The target is an HTH deoR-type domain-containing protein, or possibly one domain of it.

Target sequence: MDSLKEANLPEPEFKEELAGFSLYMRKDYYTEERLKEMGLNKRQIKAVTYVKENGKITNKKYQELNNIKKRQTSEDLAILENKGILEKIRTTGKGTYYILKGH

Starting nanobody, numbered sequentially rather than by an antibody scheme: QVQLVESGGGLVQPGGSLRLSCAASGFTLSGKLLSWVRQAPGEGFEWVSSIDEEIGTHDGDSAKGRFTTSRDDAKNTLYLQMSNLQPEDTGVYYCATNGHGDRFDLFRSWGQGTQVTVSS

Predicted complex (target, then binder):
Amino acid sequence: MDSLKEANLPEPEFKEELAGFSLYMRKDYYTEERLKEMGLNKRQIKAVTYVKENGKITNKKYQELNNIKKRQTSEDLAILENKGILEKIRTTGKGTYYILKGH
Amino acid sequence: QVQLVESGGGLVQPGGSLRLSCAASGFTLSGKLLSWVRQAPGEGFEWVSSIDEEIGTHDGDSAKGRFTTSRDDAKNTLYLQMSNLQPEDTGVYYCATNGHGDRFDLFRSWGQGTQVTVSS
């Protein structure tokens, strides 16, 4: 892709070390320092770090990652969504996963 | 070194089928959200589908009813089974990690692509 239409999208960038070509710069908006400043607890910071590495997190994976139950997980994820850090993606009939909310 | 390599593209007639593969090396696909994205000549990217090992697939409009996305984490490979191909499906097909839908700024790693050409 030769250009991006949205002002808030990065220009395409090519990196020699990639077999293909990289068409965008990754946005690293959610550093650990920023997440702490936003008031996130340790569980939530761990979960956002997981999403940065893996692209998504589910309620079940959040429970496993933090060794907590479904109710607390739902509350933690709701806060992450309300703060605009994660975005819920629903799949038909199969449940949901959360991704980073892009800007 | 980290690499995604797409294969399985080619020239087919309208109505034909192709199976694309995306093999990862230098890192593990397991646990990651994986996607197929395509680009027709002179066009922008179009999201085809995403697949999660726990939740399953989420298909874009172009994939519904015709394409099936699957993954084999033991083989570190993502697949796209395409059927009933039409000329508008012509393009370069990429696999990518971590992104979803048309949020292309979220995609972390991309392969070099494999060409699919549908022509009579």

All structures and outcomes here come from prediction rather than measurement.

The first mutant carries K32L, in CDR1 of the binder, where Lys32 hydrogen-bonds to the backbone of the target's Glu53. Predicted affinity for the target falls sharply, and the starting design remains the current lead. The model cannot place the mutant reliably, so its contacts are unknown. Leucine has neither a charge nor a side-chain hydrogen-bond donor, and this part of the target helix probably needs a polar partner.

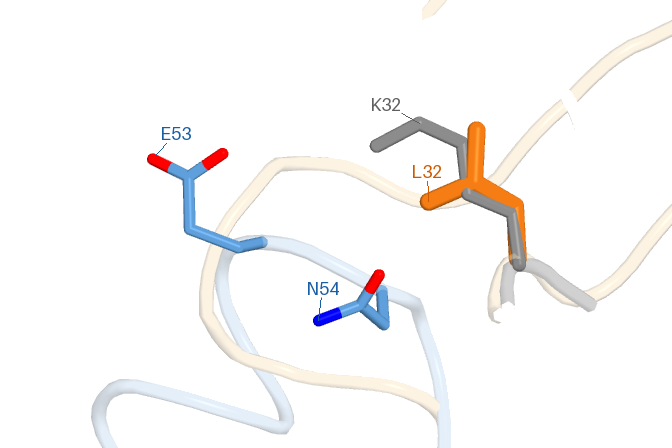
K32L, overlaid on the earlier pose, is shown beside target Glu53 and Asn54, with the old side chain gray, the new one orange and target residues blue. Here and below, any dashes link polar atoms that lie close in one sampled model; the text goes by what most predictions agree on, which may be fewer bonds.

Next comes D52E+R108Y. The binder's Asp52, in CDR2, forms a salt bridge with target Lys56 and lies against Tyr97. Arg108, in CDR3, pairs with target Glu53 and hydrogen-bonds to the backbone of Lys52. According to the model, the pair likely weakens binding a great deal, and it is dropped. No dependable complex emerges. Glutamate keeps the charge but holds it one carbon farther out, while tyrosine cannot form a salt bridge, so either could be responsible.

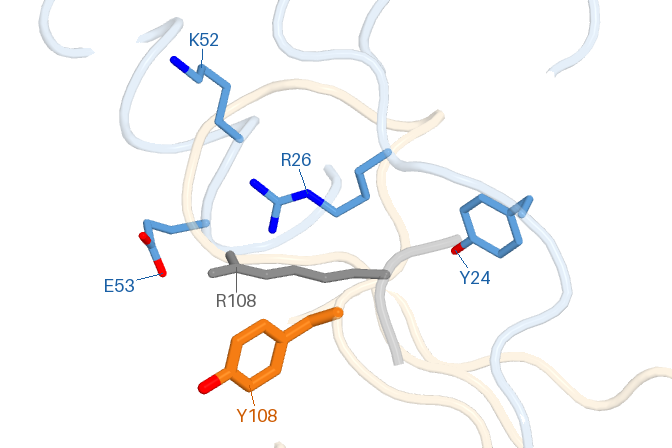
R108Y is overlaid on the earlier pose, with target Tyr24, Arg26, Lys52 and Glu53.

D52W+N98Q+D105W again replaces the partner of target Lys56, along with two CDR3 residues. Asn98 hydrogen-bonds to the backbone of target Lys52 and sits against Gly55, while Asp105 only grazes Met25, Gly102 and His103. This mutant is expected to grip the target far more loosely than the current lead, which stays. Its position on the target is uncertain. All three side chains grow and two charges disappear, so crowding and a lost salt bridge are both plausible causes.

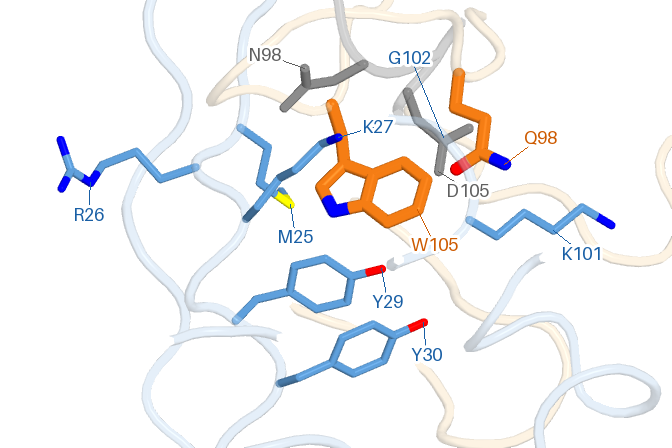
D105W and N98Q are shown with target residues including Met25, Arg26, Lys101 and Gly102.

F107Y adds a hydroxyl to a CDR3 ring that makes only glancing contact with target Tyr24. Predicted affinity improves, and the mutant becomes the current lead. Tyr107 brushes Met25 as well as Tyr24, too small a change to explain the gain. A more polar ring may simply suit the edge of the interface.

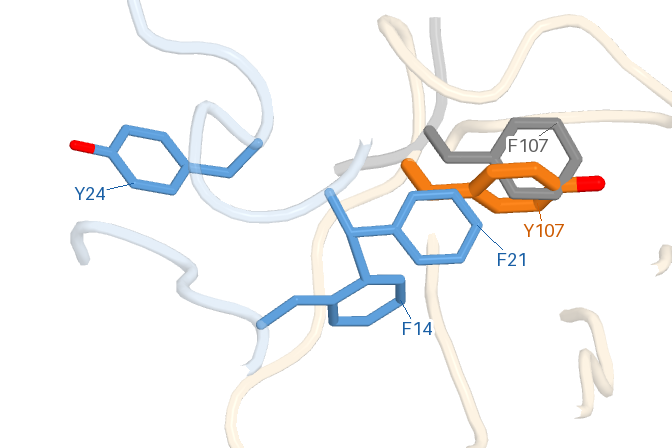
F107Y is shown with target Phe14, Phe21 and Tyr24.

E54N+T57S alters two CDR2 residues. The binder's Glu54 hydrogen-bonds to target Thr58 and rests against Lys60, and its Thr57 hydrogen-bonds to target Lys94. The model suggests that the pair greatly diminishes binding, so the current lead is kept. The mutant finds no well-defined binding position. Asparagine is shorter than glutamate and lacks the negative charge that suits this lysine-rich surface, and serine lacks a methyl group that may steady the loop. Their effects cannot be separated.

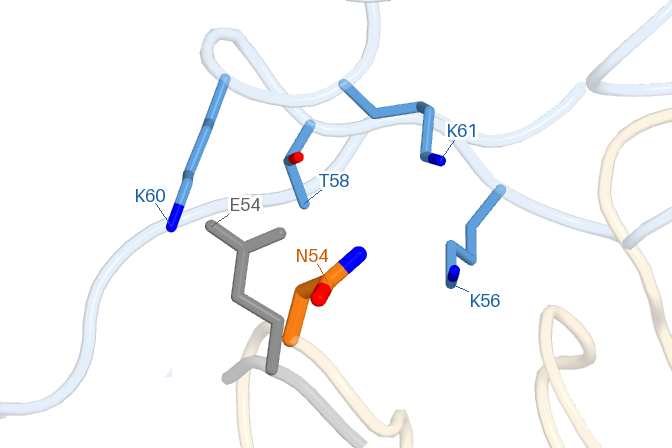
E54N is overlaid on the earlier pose, with target Lys56, Thr58, Lys60 and Lys61.

G31E+H58Q+F104W changes one residue in each binding loop. Gly31 makes a backbone hydrogen bond to target Lys56, His58 leans on Thr91 in a target strand, and Phe104 has no lasting contact. With these mutations the binder is predicted to hold the target more tightly, and all three pass into the current lead.

Gln58 now hydrogen-bonds to target Tyr97, Glu31 lightly touches Tyr50 and Asn54, and Trp104 stays clear of the target. The binder also shifts. Its Glu54 takes over from its Glu53 in pairing with target Lys56 and reaches Lys61, and its Asn98 settles against Asn54, while its Leu33 and Asp52 leave Tyr97. The glutamine amide is a good partner for a tyrosine hydroxyl, but the gain may equally come from the wider rearrangement.

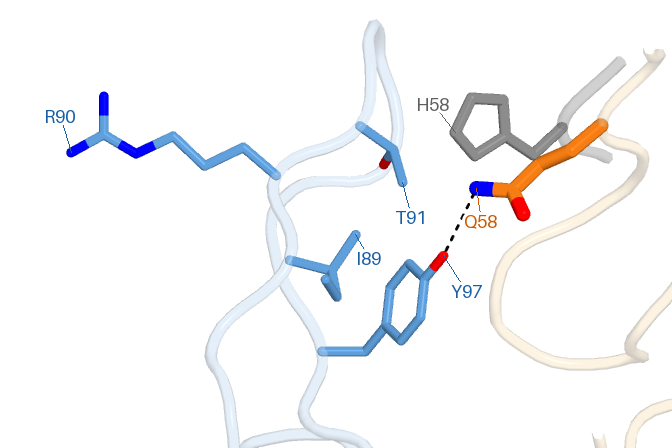
H58Q is shown with target Ile89, Arg90, Thr91 and Tyr97.

D102N+D105A removes two negative charges from CDR3. Asp102 has no regular contact with the target, and Asp105 skims its Arg26, Gly102 and His103. Computed affinity worsens, and neither mutation is kept. Neither new residue engages the target, although the binder moves and its Arg103 meets target Ile99. The contacts offer little explanation, but the aspartates may shape the loop or provide longer-range attraction to a positively charged target.

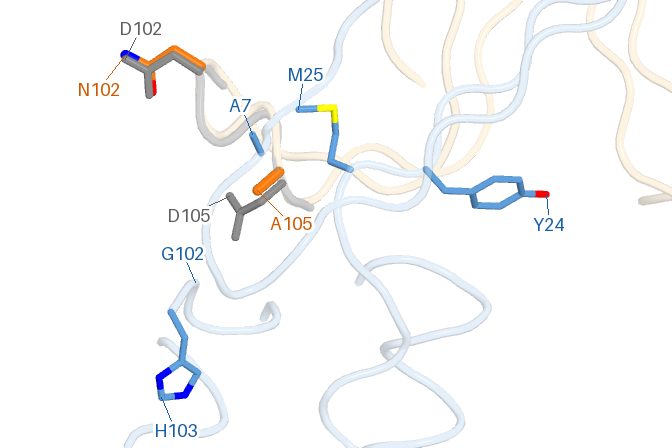
D105A and D102N are shown with target residues including Tyr24, Met25, Gly102 and His103.

L33F+D105A combines the same alanine substitution with a CDR1 mutation. Leu33 shares a backbone-to-backbone hydrogen bond with target Asn54 and lays its side chain against Lys56. In the model, the pair likely weakens binding, and the current lead is unchanged. Phe33 preserves both interactions, while Ala105 is out of contact. The binder shifts, so that its Lys32 leaves target Asn54 and its Asn98 trades a backbone hydrogen bond at Gly55 for one at Glu53. D105A is common to this mutant and the previous one, which makes it a suspect, though it is not tested alone.

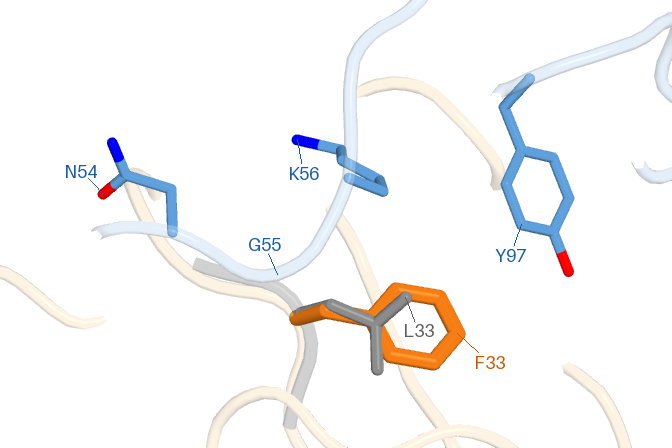
L33F is shown with target Asn54, Gly55, Lys56 and Tyr97.

L33F+S109H makes the same change beside target Asn54 and Lys56, this time leaving Asp105 in place and replacing Ser109, a CDR3 residue with no persistent contact. The mutant is expected to grip about as tightly as the current lead and does not replace it. In a shifted pose, Phe33 keeps leucine's contacts and adds target Gly55, His109 grazes Ser22 and Leu23, and Asp105 hydrogen-bonds to the backbone of His103. Position 33 seems to tolerate a ring, probably because its hydrogen bond uses the main chain and either side chain can cover the hydrocarbon stem of Lys56.

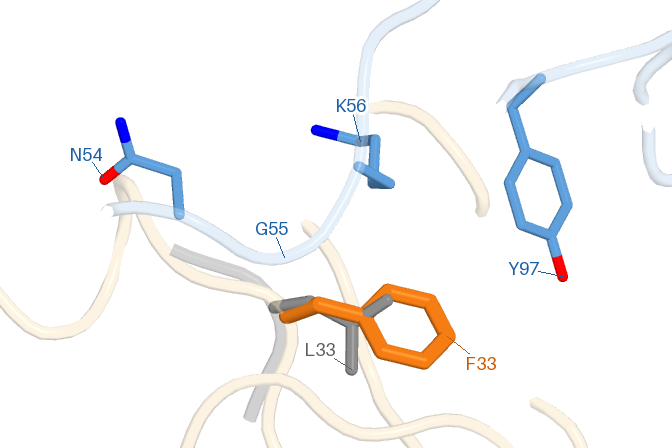
L33F is shown among target Asn54, Gly55, Lys56 and Tyr97.

L106T changes a CDR3 leucine that nestles against Leu100 in a target strand. Predicted affinity drops steeply, and the leucine is retained. Thr106 makes only faint contact with target Leu100 and Gly102. As the binder shifts, its Asn98 loses contact with Asn54 and its hydrogen bond to Gly55, and new contacts from Asp105 to Gly102 and His103 do not compensate. Threonine is probably too short and too polar for this hydrophobic patch, and losing that support appears to disturb the rest of the loop.

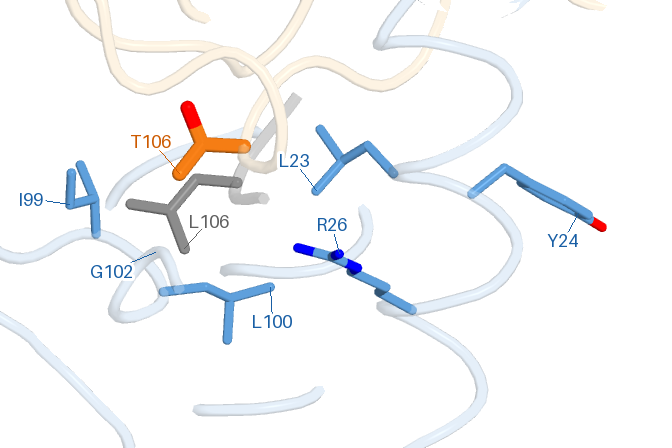
L106T is shown with target residues including Ile99, Leu100 and Gly102.

R103S shortens the CDR3 residue that forms a salt bridge with target Glu87. The model indicates that binding is likely much diminished, so the arginine stays. Ser103 no longer reaches the target. The binder shifts, and Asn98 again loses its hydrogen bond to target Gly55, while Leu33 gains contact with Gly55 and Asp105 with His103. Because this mutation is made alone, it is good evidence that position 103 matters, most likely for its long reach and positive charge.

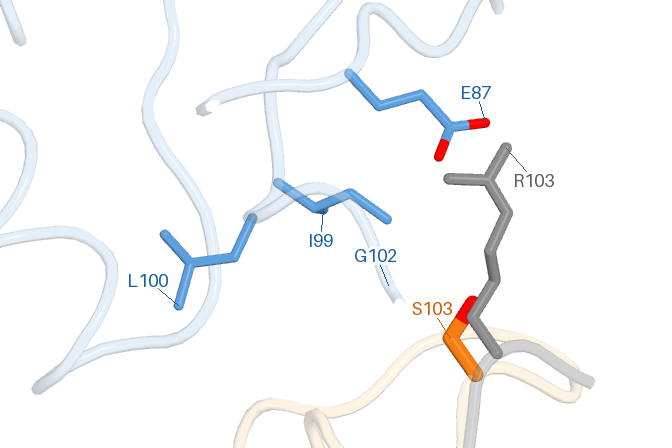
R103S is shown with target Glu87, Ile99, Leu100 and Gly102.

R103Y+Y107M puts a large neutral side chain in place of that same partner of Glu87 and also replaces Tyr107, which has no sustained target contact in the current lead. The mutant is predicted to hold the target far more loosely and is discarded. The model settles on no clear arrangement. The result fits the idea that bulk cannot substitute for charge at position 103, although the loss of Tyr107 may contribute.

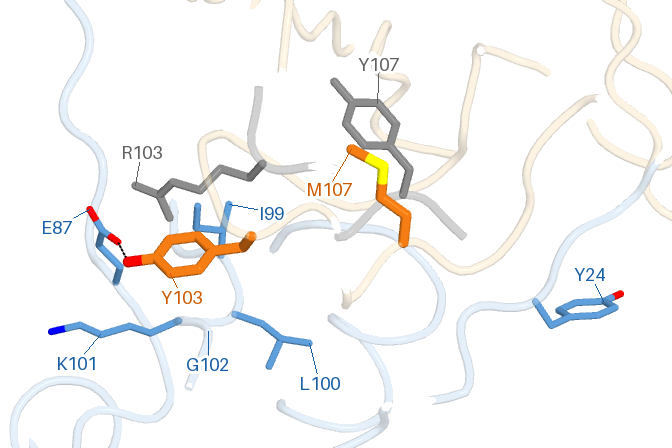
R103Y and Y107M are shown with target residues including Tyr24, Glu87, Ile99 and Leu100.

S30R+L33F lies wholly within CDR1. Ser30 makes no regular contact, and Leu33 sits against target Asn54 and Lys56. Computed affinity improves, and the mutant becomes the current lead. Arg30 does not engage the target and Phe33 repeats leucine's contacts, so the visible gains lie elsewhere. In the adjusted pose, the binder's Glu31 hydrogen-bonds to target Tyr50 and, through the backbone, to Lys56, and its Ile55 closes against Lys56. The pair may seat CDR1 better. L33F brings no gain in its other pairings, which hints at a role for Arg30 without isolating one.

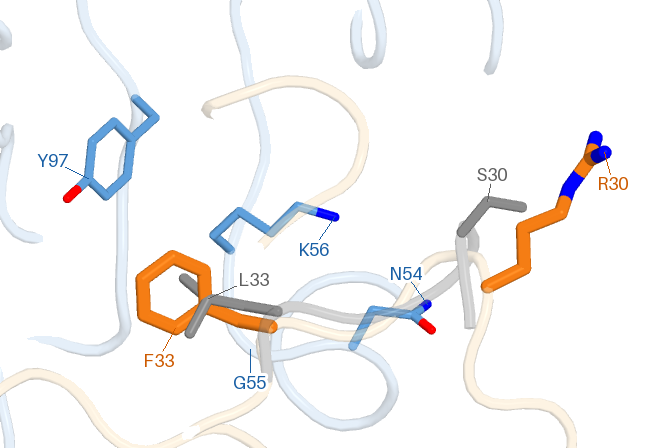
L33F and S30R are shown with target Asn54, Gly55, Lys56 and Tyr97.

I55V trims a methylene group from a CDR2 residue that touches target Lys56 and Tyr97. By the model's account, it likely has little effect on binding, and the current lead keeps isoleucine. Val55 still meets Tyr97 but falls short of Lys56. Hydrophobic contact with the ring therefore seems sufficient here.

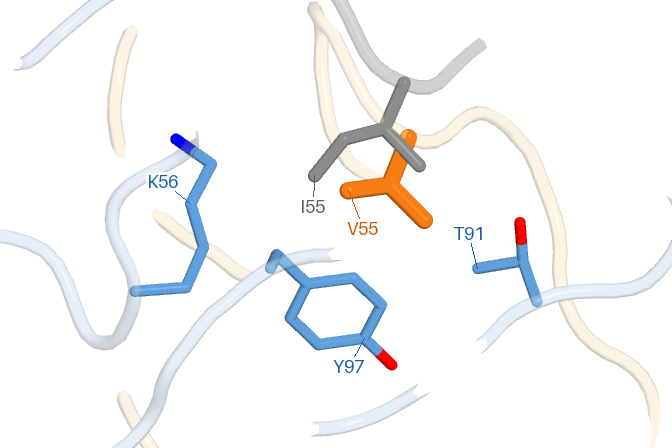
I55V is shown with target Lys56, Thr91 and Tyr97.

E31H replaces the CDR1 glutamate that hydrogen-bonds to target Tyr50 and, through the backbone, to Lys56. The mutant is expected to bind about as tightly as the current lead and is not adopted. His31 keeps the backbone bond and loses the one to Tyr50. Meanwhile the binder's Lys32 gains a salt bridge with target Glu53, and its Asp105 bonds to the backbone of His103. The Tyr50 bond is thus either dispensable or offset by these gains.

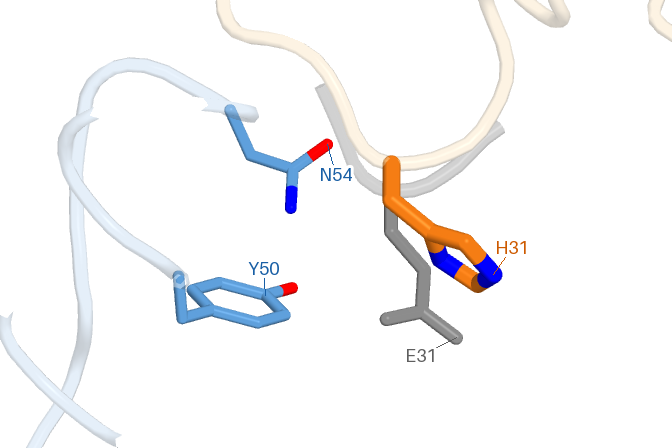
E31H is shown with target Tyr50 and Asn54.

F33L+D52N+Q58F restores leucine beside target Asn54 and Lys56, neutralizes the aspartate paired with Lys56, and replaces the glutamine bonded to Tyr97. Predicted affinity is far worse, and the current lead stands. No trustworthy complex is obtained. Leucine serves at position 33 in earlier leads, so the likelier causes are the lost charge at 52 and the lost hydrogen-bonding group at 58.

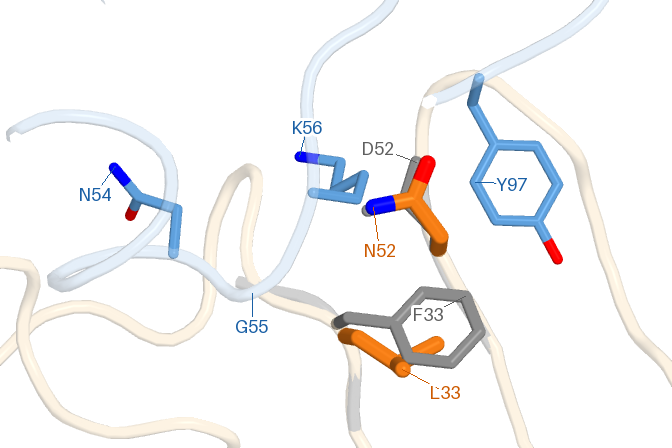
F33L and D52N are overlaid on the earlier pose, with target Asn54, Gly55, Lys56 and Tyr97.

E31K+I55L+R108S reverses the charge beside target Tyr50 and Lys56, reshapes the side chain touching Lys56 and Tyr97, and removes the arginine that holds Lys52 and Glu53. The model suggests that binding is greatly weakened, and the mutations are set aside. The binder's placement is unresolved. Positions 31 and 55 each tolerate another substitution, which points toward the loss of Arg108. However, a lysine near target Lys56 could be repelled, and leucine may fit differently from valine.

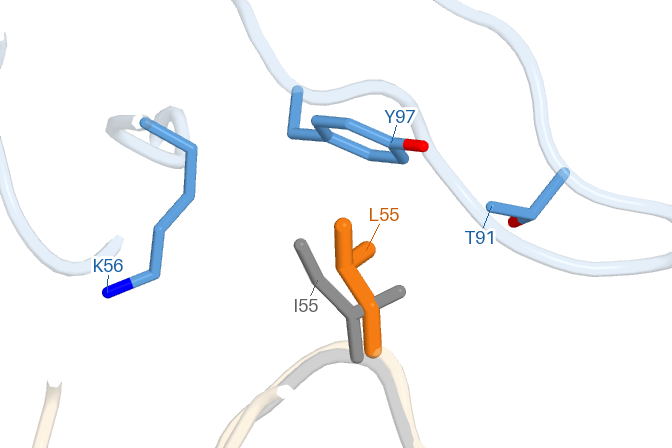
I55L is overlaid on the earlier pose, with target Lys56, Thr91 and Tyr97.

K32Y+I55V+N98Q combines the valine substitution beside target Lys56 and Tyr97 with two changes at the end of the target helix. Lys32 bonds to the backbone of target Glu53, Asn98 bonds to the backbones of Lys52 and Gly55, and both touch Asn54. The mutant is predicted to grip far more loosely than the current lead and is not kept. It too lacks a reliable position on the target. I55V alone is about neutral, so K32Y, N98Q or both probably do the damage. Hydrogen bonds to a backbone demand precise reach, which a rigid ring or an extra carbon could spoil.

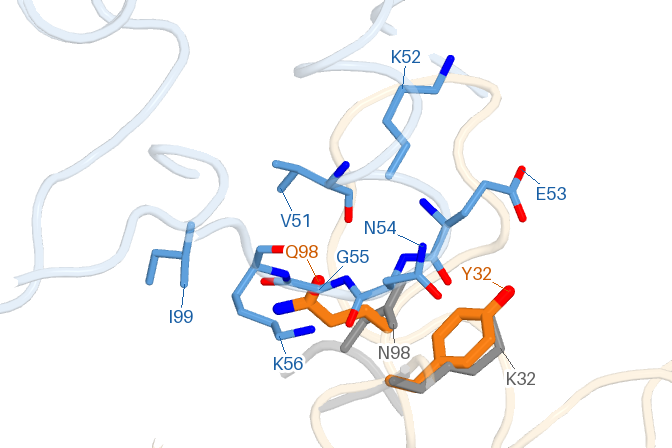
N98Q and K32Y are overlaid on the earlier pose, with target residues including Lys52, Glu53, Asn54 and Gly55.

The best design overall is S30R+G31E+L33F+H58Q+F104W+F107Y. It is predicted to bind far better than the starting nanobody, and its interface is modelled with confidence.

Final sequence: QVQLVESGGGLVQPGGSLRLSCAASGFTLREKFLSWVRQAPGEGFEWVSSIDEEIGTQDGDSAKGRFTTSRDDAKNTLYLQMSNLQPEDTGVYYCATNGHGDRWDLYRSWGQGTQVTVSS

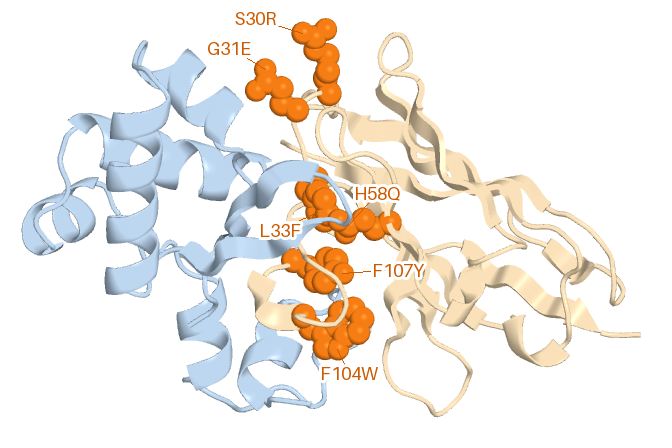
The whole final complex is shown with the target pale blue, the binder pale orange and the side chains that differ from the start as orange spheres.

For this target, the predictions favor a binder that combines polar contacts around the end of a helix with hydrophobic cover of the nearby strands. The clearest requirements, each supported by a single mutation, are the binder's Lys32 at the backbone of target Glu53, a long positive side chain at 103 facing Glu87, and a leucine-sized hydrophobe at 106 against Ile99 and Leu100. Evidence from combined mutations also favors acidic Asp52 and Glu54 near the target's lysines, Gln58 beside Tyr97, the short amide of Asn98 at the backbones of Lys52 and Gly55, and Arg108 opposite Glu53. The binder's His100 lies against target Ile89, Tyr97 and Ile99, but it is never varied, so its importance is untested.

There is more freedom at position 31, which accepts glutamate or histidine, at 33, which accepts leucine or phenylalanine, and at 55, which accepts isoleucine or valine. Tyrosine is favored over phenylalanine at 107. The predictions argue against removing salt-bridge charges, lengthening the side chains at 52 and 98, or putting a small polar residue at 106. They also suggest caution with apparently idle residues such as Asp105, since changes with little direct contact can accompany a shift of the whole binder.